Shaping a minibinder against a Nonomuraea carbohydrate binding domain-containing protein

A tryptophan sits in a loop beside a patch of hydrophobic strand residues on the target, a carbohydrate binding domain-containing protein from Nonomuraea. All structures and binding effects described here are predictions, and nothing has been measured.

Target sequence: MTSTAPKGTTIANWTDNGNNLIAFSRGDKGWVAINNESGTVTQTFTTGLPAGAYPNVACSGTVTVGSSGRATVTVPGKSPVAIHTGSTPQPNDKQATVYYRTGWTTANIHYGINGTWTTVPGVPMETACTGWKKKTITLGSATSFKTVFNNGSGTWDNNNGNDYTLGTGTSTVGIVTPNATNPCGN

Starting 69-residue binder: DYLEKLREEFEKYLDDEEIVEELYEYFEEYMIERIQKRIYKILKNSDDPEEIKIILKTIYNALKLDENN

Structure prediction before any mutation:
Amino acid sequence: MTSTAPKGTTIANWTDNGNNLIAFSRGDKGWVAINNESGTVTQTFTTGLPAGAYPNVACSGTVTVGSSGRATVTVPGKSPVAIHTGSTPQPNDKQATVYYRTGWTTANIHYGINGTWTTVPGVPMETACTGWKKKTITLGSATSFKTVFNNGSGTWDNNNGNDYTLGTGTSTVGIVTPNATNPCGN
Amino acid sequence: DYLEKLREEFEKYLDDEEIVEELYEYFEEYMIERIQKRIYKILKNSDDPEEIKIILKTIYNALKLDENN
């Protein structure tokens, strides 16, 4: 499975209270605390994660990580807390909202971020208003992406073979009126 | 050698050989001996097999994230 994958996410931000509580990060992607004491521990930890609210995937509750990567966490006795970036978009992840002008009844957006593309035919778009479809895409750290569109029935709009290259925030494909950040309203 | 002591604990409390082997590899690759020792002592300080299973599964899932399924 991982024979050539980078090993290397070193355990970081190790915390050891000298008794029965430990905590550590795995890179900037995950943080775990294990409290094997009988009593509850409340403490501020350096988690190394981007700011955000993360569900505790090991039990219940939510951990709020501040802009410094630190969180004040209450860890019940005999309980773990585990949070990670893989199940929830980061609050500071970049996003793009794409409005696509089309008369198609259905539309899919097939996009690529850093060379990794959706599976054909892409992701269905929502109706935003008459004549417009929309989709919000999470870009992670990327500032641009490529995309094409299709009607799910064999017709593709690939910008004459060049693809569309779009950035963060709101983009409109088709036609834009001046000052419109949302072609369906203001 | 705390890695081998930990392997005994993995085998004792986890039902899945693949998880045991993956967890052993994760501890070998990602954890220095001092951390291995601390985790081992926390496991031995627990008197409830279900607490030990929860601890091991929590650590496994945290370390597995780097493999991106």

The binder's helix 3 lies against target W14, D16, N20 and I22, while helix 4 covers target V32, I34, K78 and P80. Each step makes substitutions in the parent sequence, meaning the best binder so far, and is compared with it. Only predicted gains are carried forward.

What does I59E do in helix 4? It brings a large predicted loss. The isoleucine rests on target I34, whereas the glutamate variant cannot be placed reliably. A likely reason is the cost of burying a charge against a hydrophobic strand.

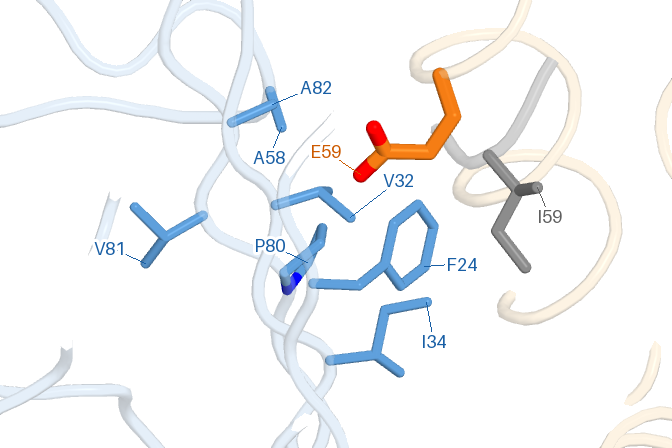
I59E, with the variant laid onto the earlier pose, shows the old side chain in gray, the new in orange, and target residues including F24, V32 and I34 in blue. Only one of the repeated predictions is pictured each time, with dashes for its possible hydrogen bonds; the description keeps to bonds found in a majority of the models.

How does R38M fare in helix 3? The modelled interaction gets weaker. Arginine lies against target W14 and D16, forms a salt bridge with D16 and hydrogen bonds to the backbone of target N19. Methionine cannot replace those polar links, which may explain the loss, although its own position is uncertain.

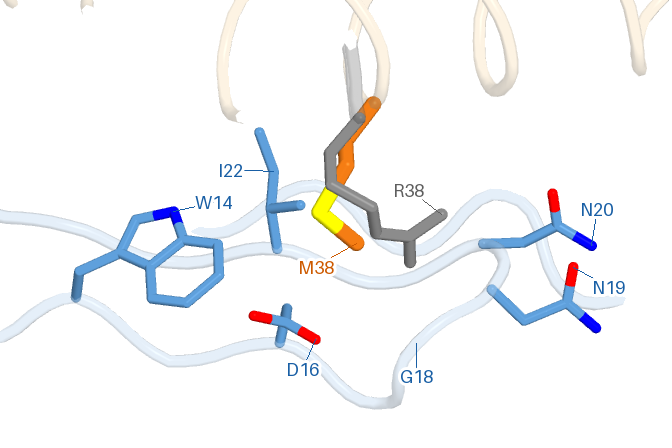
R38M is shown with target W14, D16 and N19.

What follows from E29Y/L65W? Predicted binding is about the same, so the parent sequence stays. Position 29 in helix 2 gives up a faint contact with target K7. In the binder's tail, tryptophan adds target G30, W31 and A82 to leucine's contact with H84, but binder D66 stops packing against target R26. Touching more surface need not improve a design.

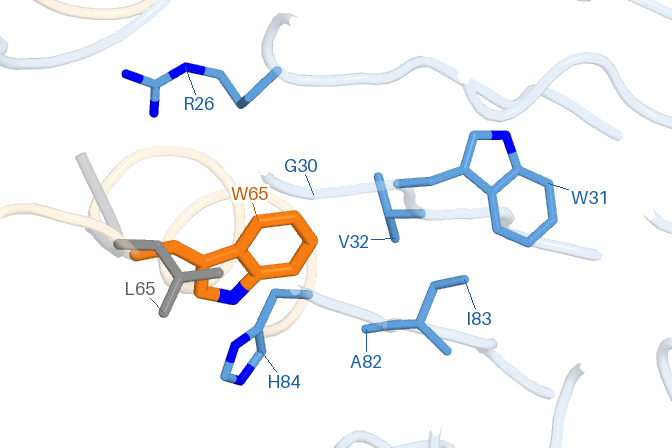
L65W appears beside target G30, W31, A82 and H84.

Does S46N/D66G alter binding? The prediction hardly moves. In the loop after helix 3, asparagine hydrogen bonds to target N36, which serine only grazes. Glycine in the tail loses aspartate's salt bridge to target R26 and just brushes target T9. The effects may cancel, or both may be small.

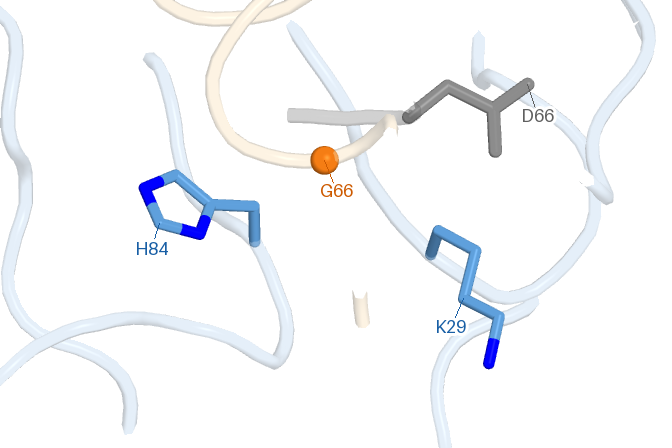
D66G is drawn near target K29 and H84, with the old binder laid onto the new pose.

What happens with L63Y/E67F? The pair is expected to hurt. Beforehand, L63 in helix 4 lightly touches target I11, F24 and R26, and E67 in the tail has no lasting contact. The variant has no dependable placement, and this step cannot separate the two substitutions.

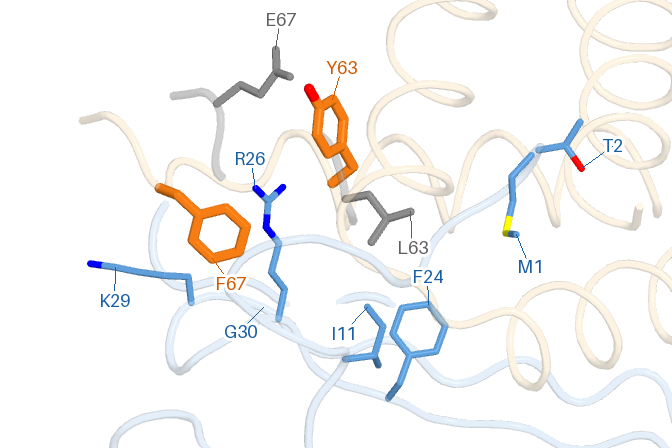
L63Y and E67F are shown with target I11, F24, R26 and K29.

And S46M/D66G? This variant is predicted to bind more weakly, and its contacts are uncertain. Glycine again removes the side chain that pairs with target R26. Since S46N/D66G is neutral, the difference points to methionine, which perhaps suits the polar target N36 less well than serine or asparagine does.

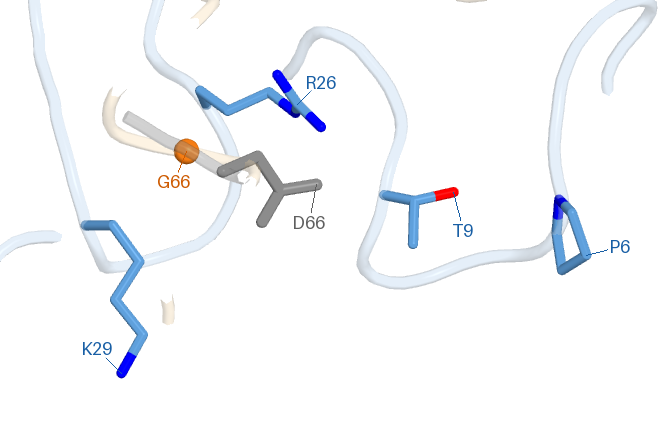
D66G appears with target T9, R26 and K29.

How does helix 4 respond to I54Y? The result is a predicted loss. Isoleucine sits against target P80, and with tyrosine the binder finds no convincing position. The large ring may fit poorly there, but no reliable contacts confirm this.

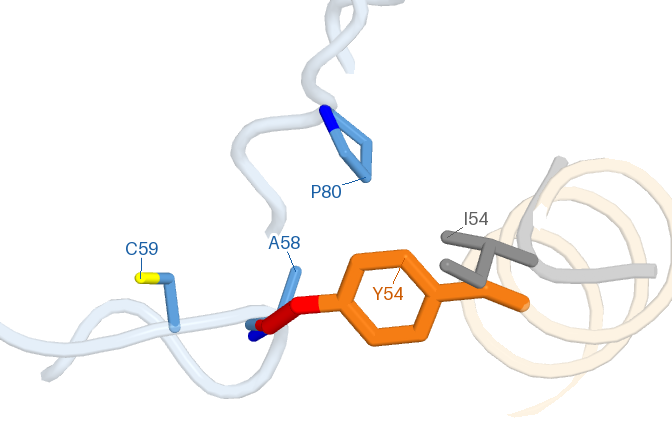
I54Y is drawn beside target A58, C59 and P80.

What is the effect of R34T/E51L? It gives a predicted gain, and both substitutions enter the parent sequence. Position 34 in helix 3 makes no steady contact with either side chain. In helix 4, leucine gives up glutamate's salt bridge to target K78 but still leans on that residue, and binder I59 gains target F24. Lysine's long hydrocarbon stem can plausibly suit a nonpolar neighbour.

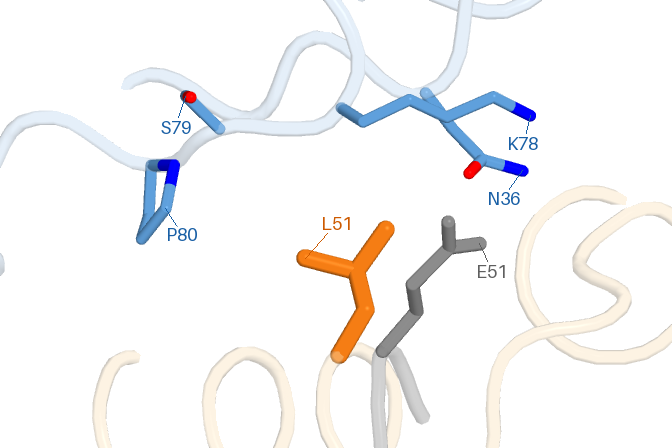
E51L is shown with target N36, K78 and P80.

Where does M31I/I42L lead? To a weaker modelled interaction. Loop position 31 trades a faint touch on target F24 for packing against I11. In helix 3, leucine keeps the contacts with target N20, I22 and N36 and adds I34. Binder R38 and L65 also gain contacts, while binder I59 loses target F24. These mixed changes do not clearly explain the loss.

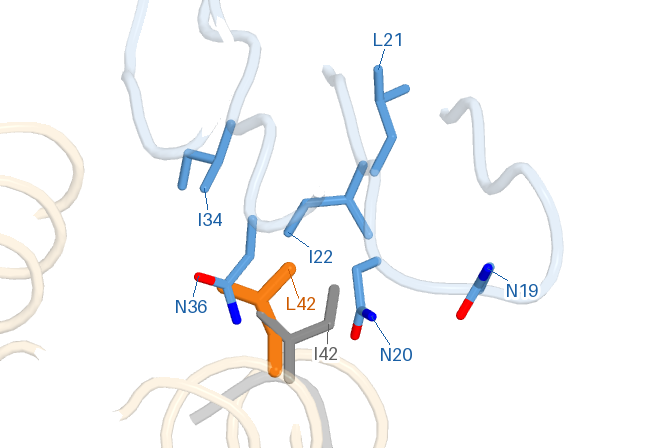
I42L appears among target N20, I22, I34 and N36.

What does L63Y do alone? It is expected to hurt badly. In this parent sequence, leucine nestles against target I11 and its backbone hydrogen bonds to target R26. The tyrosine variant cannot be positioned with confidence. Its larger, polar-tipped ring may not fit, which could also account for the L63Y/E67F result.

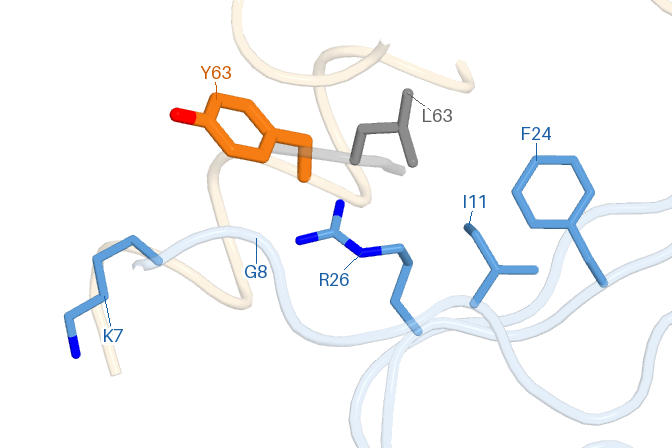
L63Y is drawn with target I11, F24 and R26.

How does I35Q play out in helix 3? The variant is predicted to bind more tightly and becomes the parent sequence. Glutamine lies against target W14, as isoleucine does. Elsewhere, binder M31 gains target F24 and binder T58 gains target A58, while binder I59 loses F24. Glutamine may cover the tryptophan while tolerating water better, though the contacts leave the cause open.

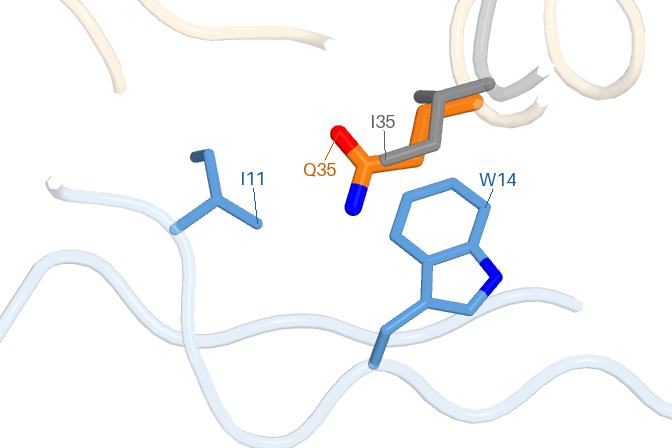
I35Q is shown beside target I11 and W14.

What comes of Y30N/L65Y? A predicted loss. Tyrosine 30 in helix 2 contacts target T10 and R26 and shares a backbone hydrogen bond with target G8, whereas asparagine only skims that loop. The new tyrosine at 65 keeps target H84 and adds G86. Other contacts shift both ways, so the lost packing at 30 is a plausible but unproven cause.

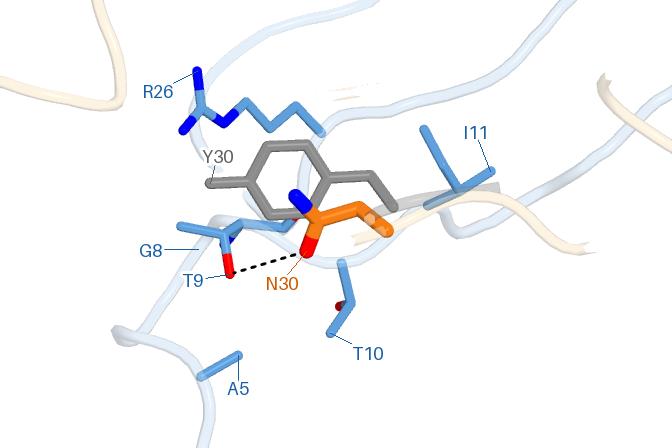
Y30N appears with target G8, T10, I11 and R26.

Does N61F make a difference in helix 4? The modelled interaction gets stronger, and the substitution is kept. Asparagine has no steady partner, while phenylalanine reaches target V57 and H84. Neighbouring binder A62 gains target F24, V32 and a backbone hydrogen bond to R26, although contacts with target K7 and A58 lapse. The ring probably helps by covering more surface beside the hydrophobic patch.

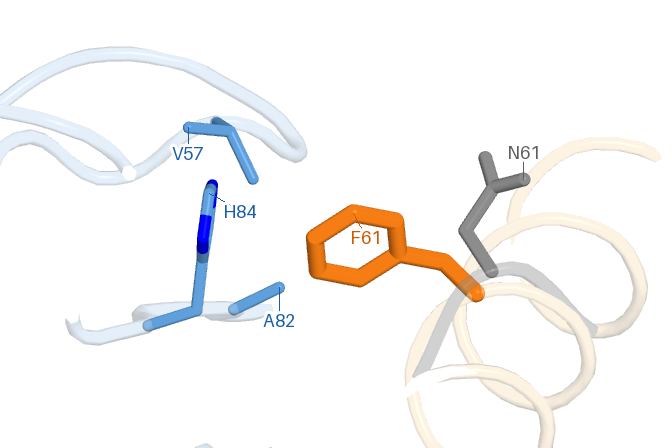
N61F is drawn with target V57, A82 and H84.

What about I54H/A62I, both in helix 4? The pair is expected to help and joins the parent sequence. Histidine retains target P80 and adds a hydrogen bond to the backbone of target A58. Isoleucine meets target G30, V32 and A82, replacing alanine's packing with F24 and V32 and its backbone bond to R26. The new polar link, the fuller nonpolar packing or both could be responsible. Binder Y30 also gains a hydrogen bond to target R26, and binder R38 gains packing with target W14.

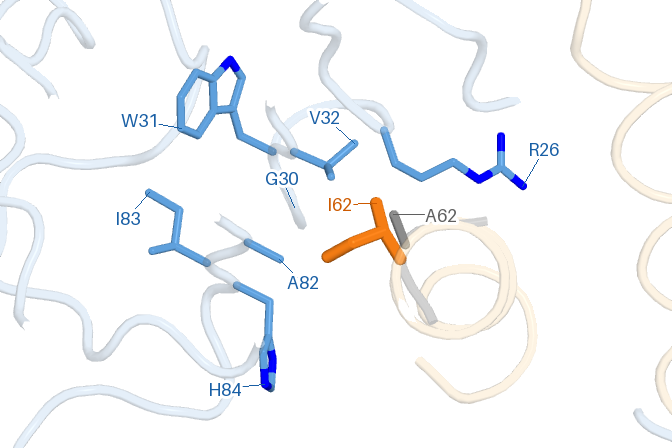
A62I is shown near target G30, V32 and A82, with the old binder laid onto the new pose.

How does T34R/D66G compare? Predicted binding is essentially unchanged, and neither substitution is kept. Position 34 still lacks a steady partner. Glycine exchanges the salt bridge to target R26 for a backbone-to-backbone hydrogen bond with target T9, which may compensate, and binder Y30 loses its hydrogen bond to R26.

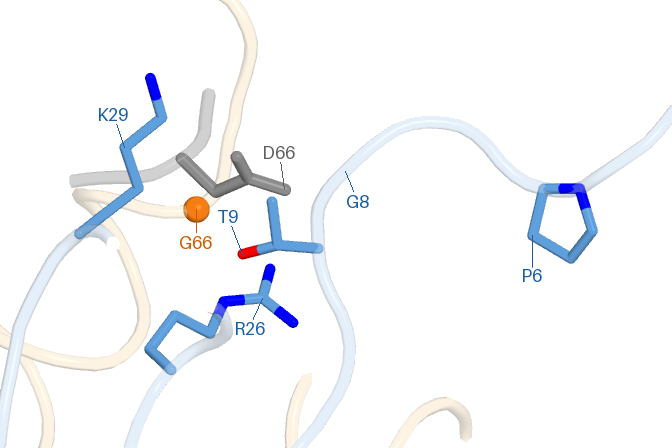
D66G appears beside target G8, T9 and R26.

And T34R by itself? The modelled interaction stays about level, with neither side chain holding a contact to the target. Because restoring arginine costs little here, E51L looks the likelier source of the earlier R34T/E51L gain.

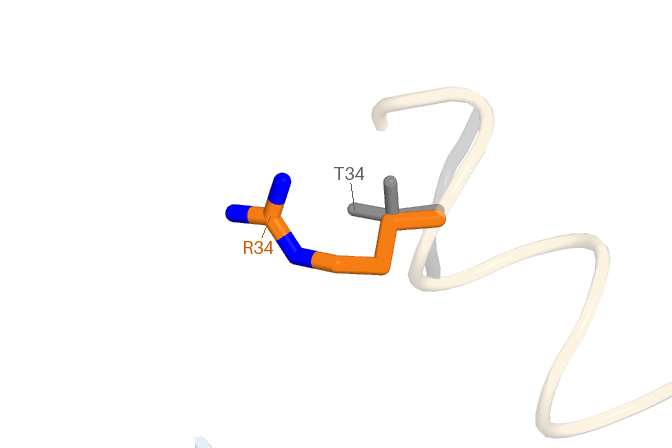
T34R is shown with no target residue near enough to draw.

What does Y30L/E67M bring? A predicted gain, and both substitutions are carried forward. Leucine keeps tyrosine's packing against target I11 and R26 without its hydrogen bond. Methionine reaches target R26, G27 and K29, where glutamate has no stable contact, while binder D66 loses its packing and salt bridge with R26. Nonpolar contact along these long basic side chains may outweigh the lost polar bonds, but neither substitution is tested alone.

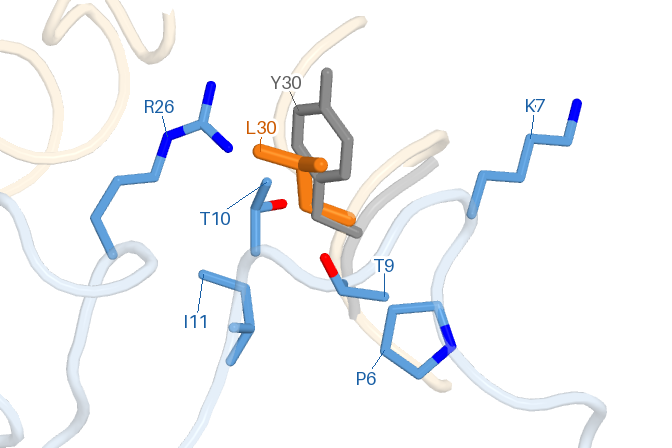
Y30L is drawn with target T10, I11 and R26.

The best design overall carries Y30L/R34T/I35Q/E51L/I54H/N61F/A62I/E67M. It is predicted to bind far more tightly than the starting binder, and its interface is modelled with confidence.

Final sequence: DYLEKLREEFEKYLDDEEIVEELYEYFEELMIETQQKRIYKILKNSDDPELIKHILKTIYFILKLDMNN

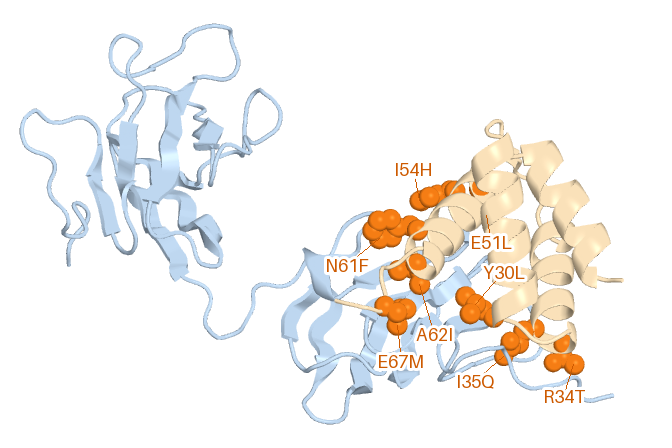
The whole final complex shows the target in pale blue and the binder in pale orange, with side chains that differ from the start as orange spheres.

The predictions favor a nonpolar face on helix 4, with binder I55, I59, I62 and L63 covering target F24, V32, I34 and A82. Around it they favor an aromatic ring at 61 for target V57 and H84, and leucine at 51 along target K78. On helix 3, they favor arginine at 38 for target D16 and N19 and glutamine at 35 against target W14, while binder I39 and I42 cover target I22. Histidine at 54, isoleucine at 62, leucine at 30 and methionine at 67 are supported only as members of pairs.

The predictions argue against glutamate at 59, tyrosine at 54 or 63, and methionine at 38 or, probably, 46. The salt bridges to target K78 and R26 appear dispensable, whereas the arginine that pairs with target D16 is expected to be worth keeping.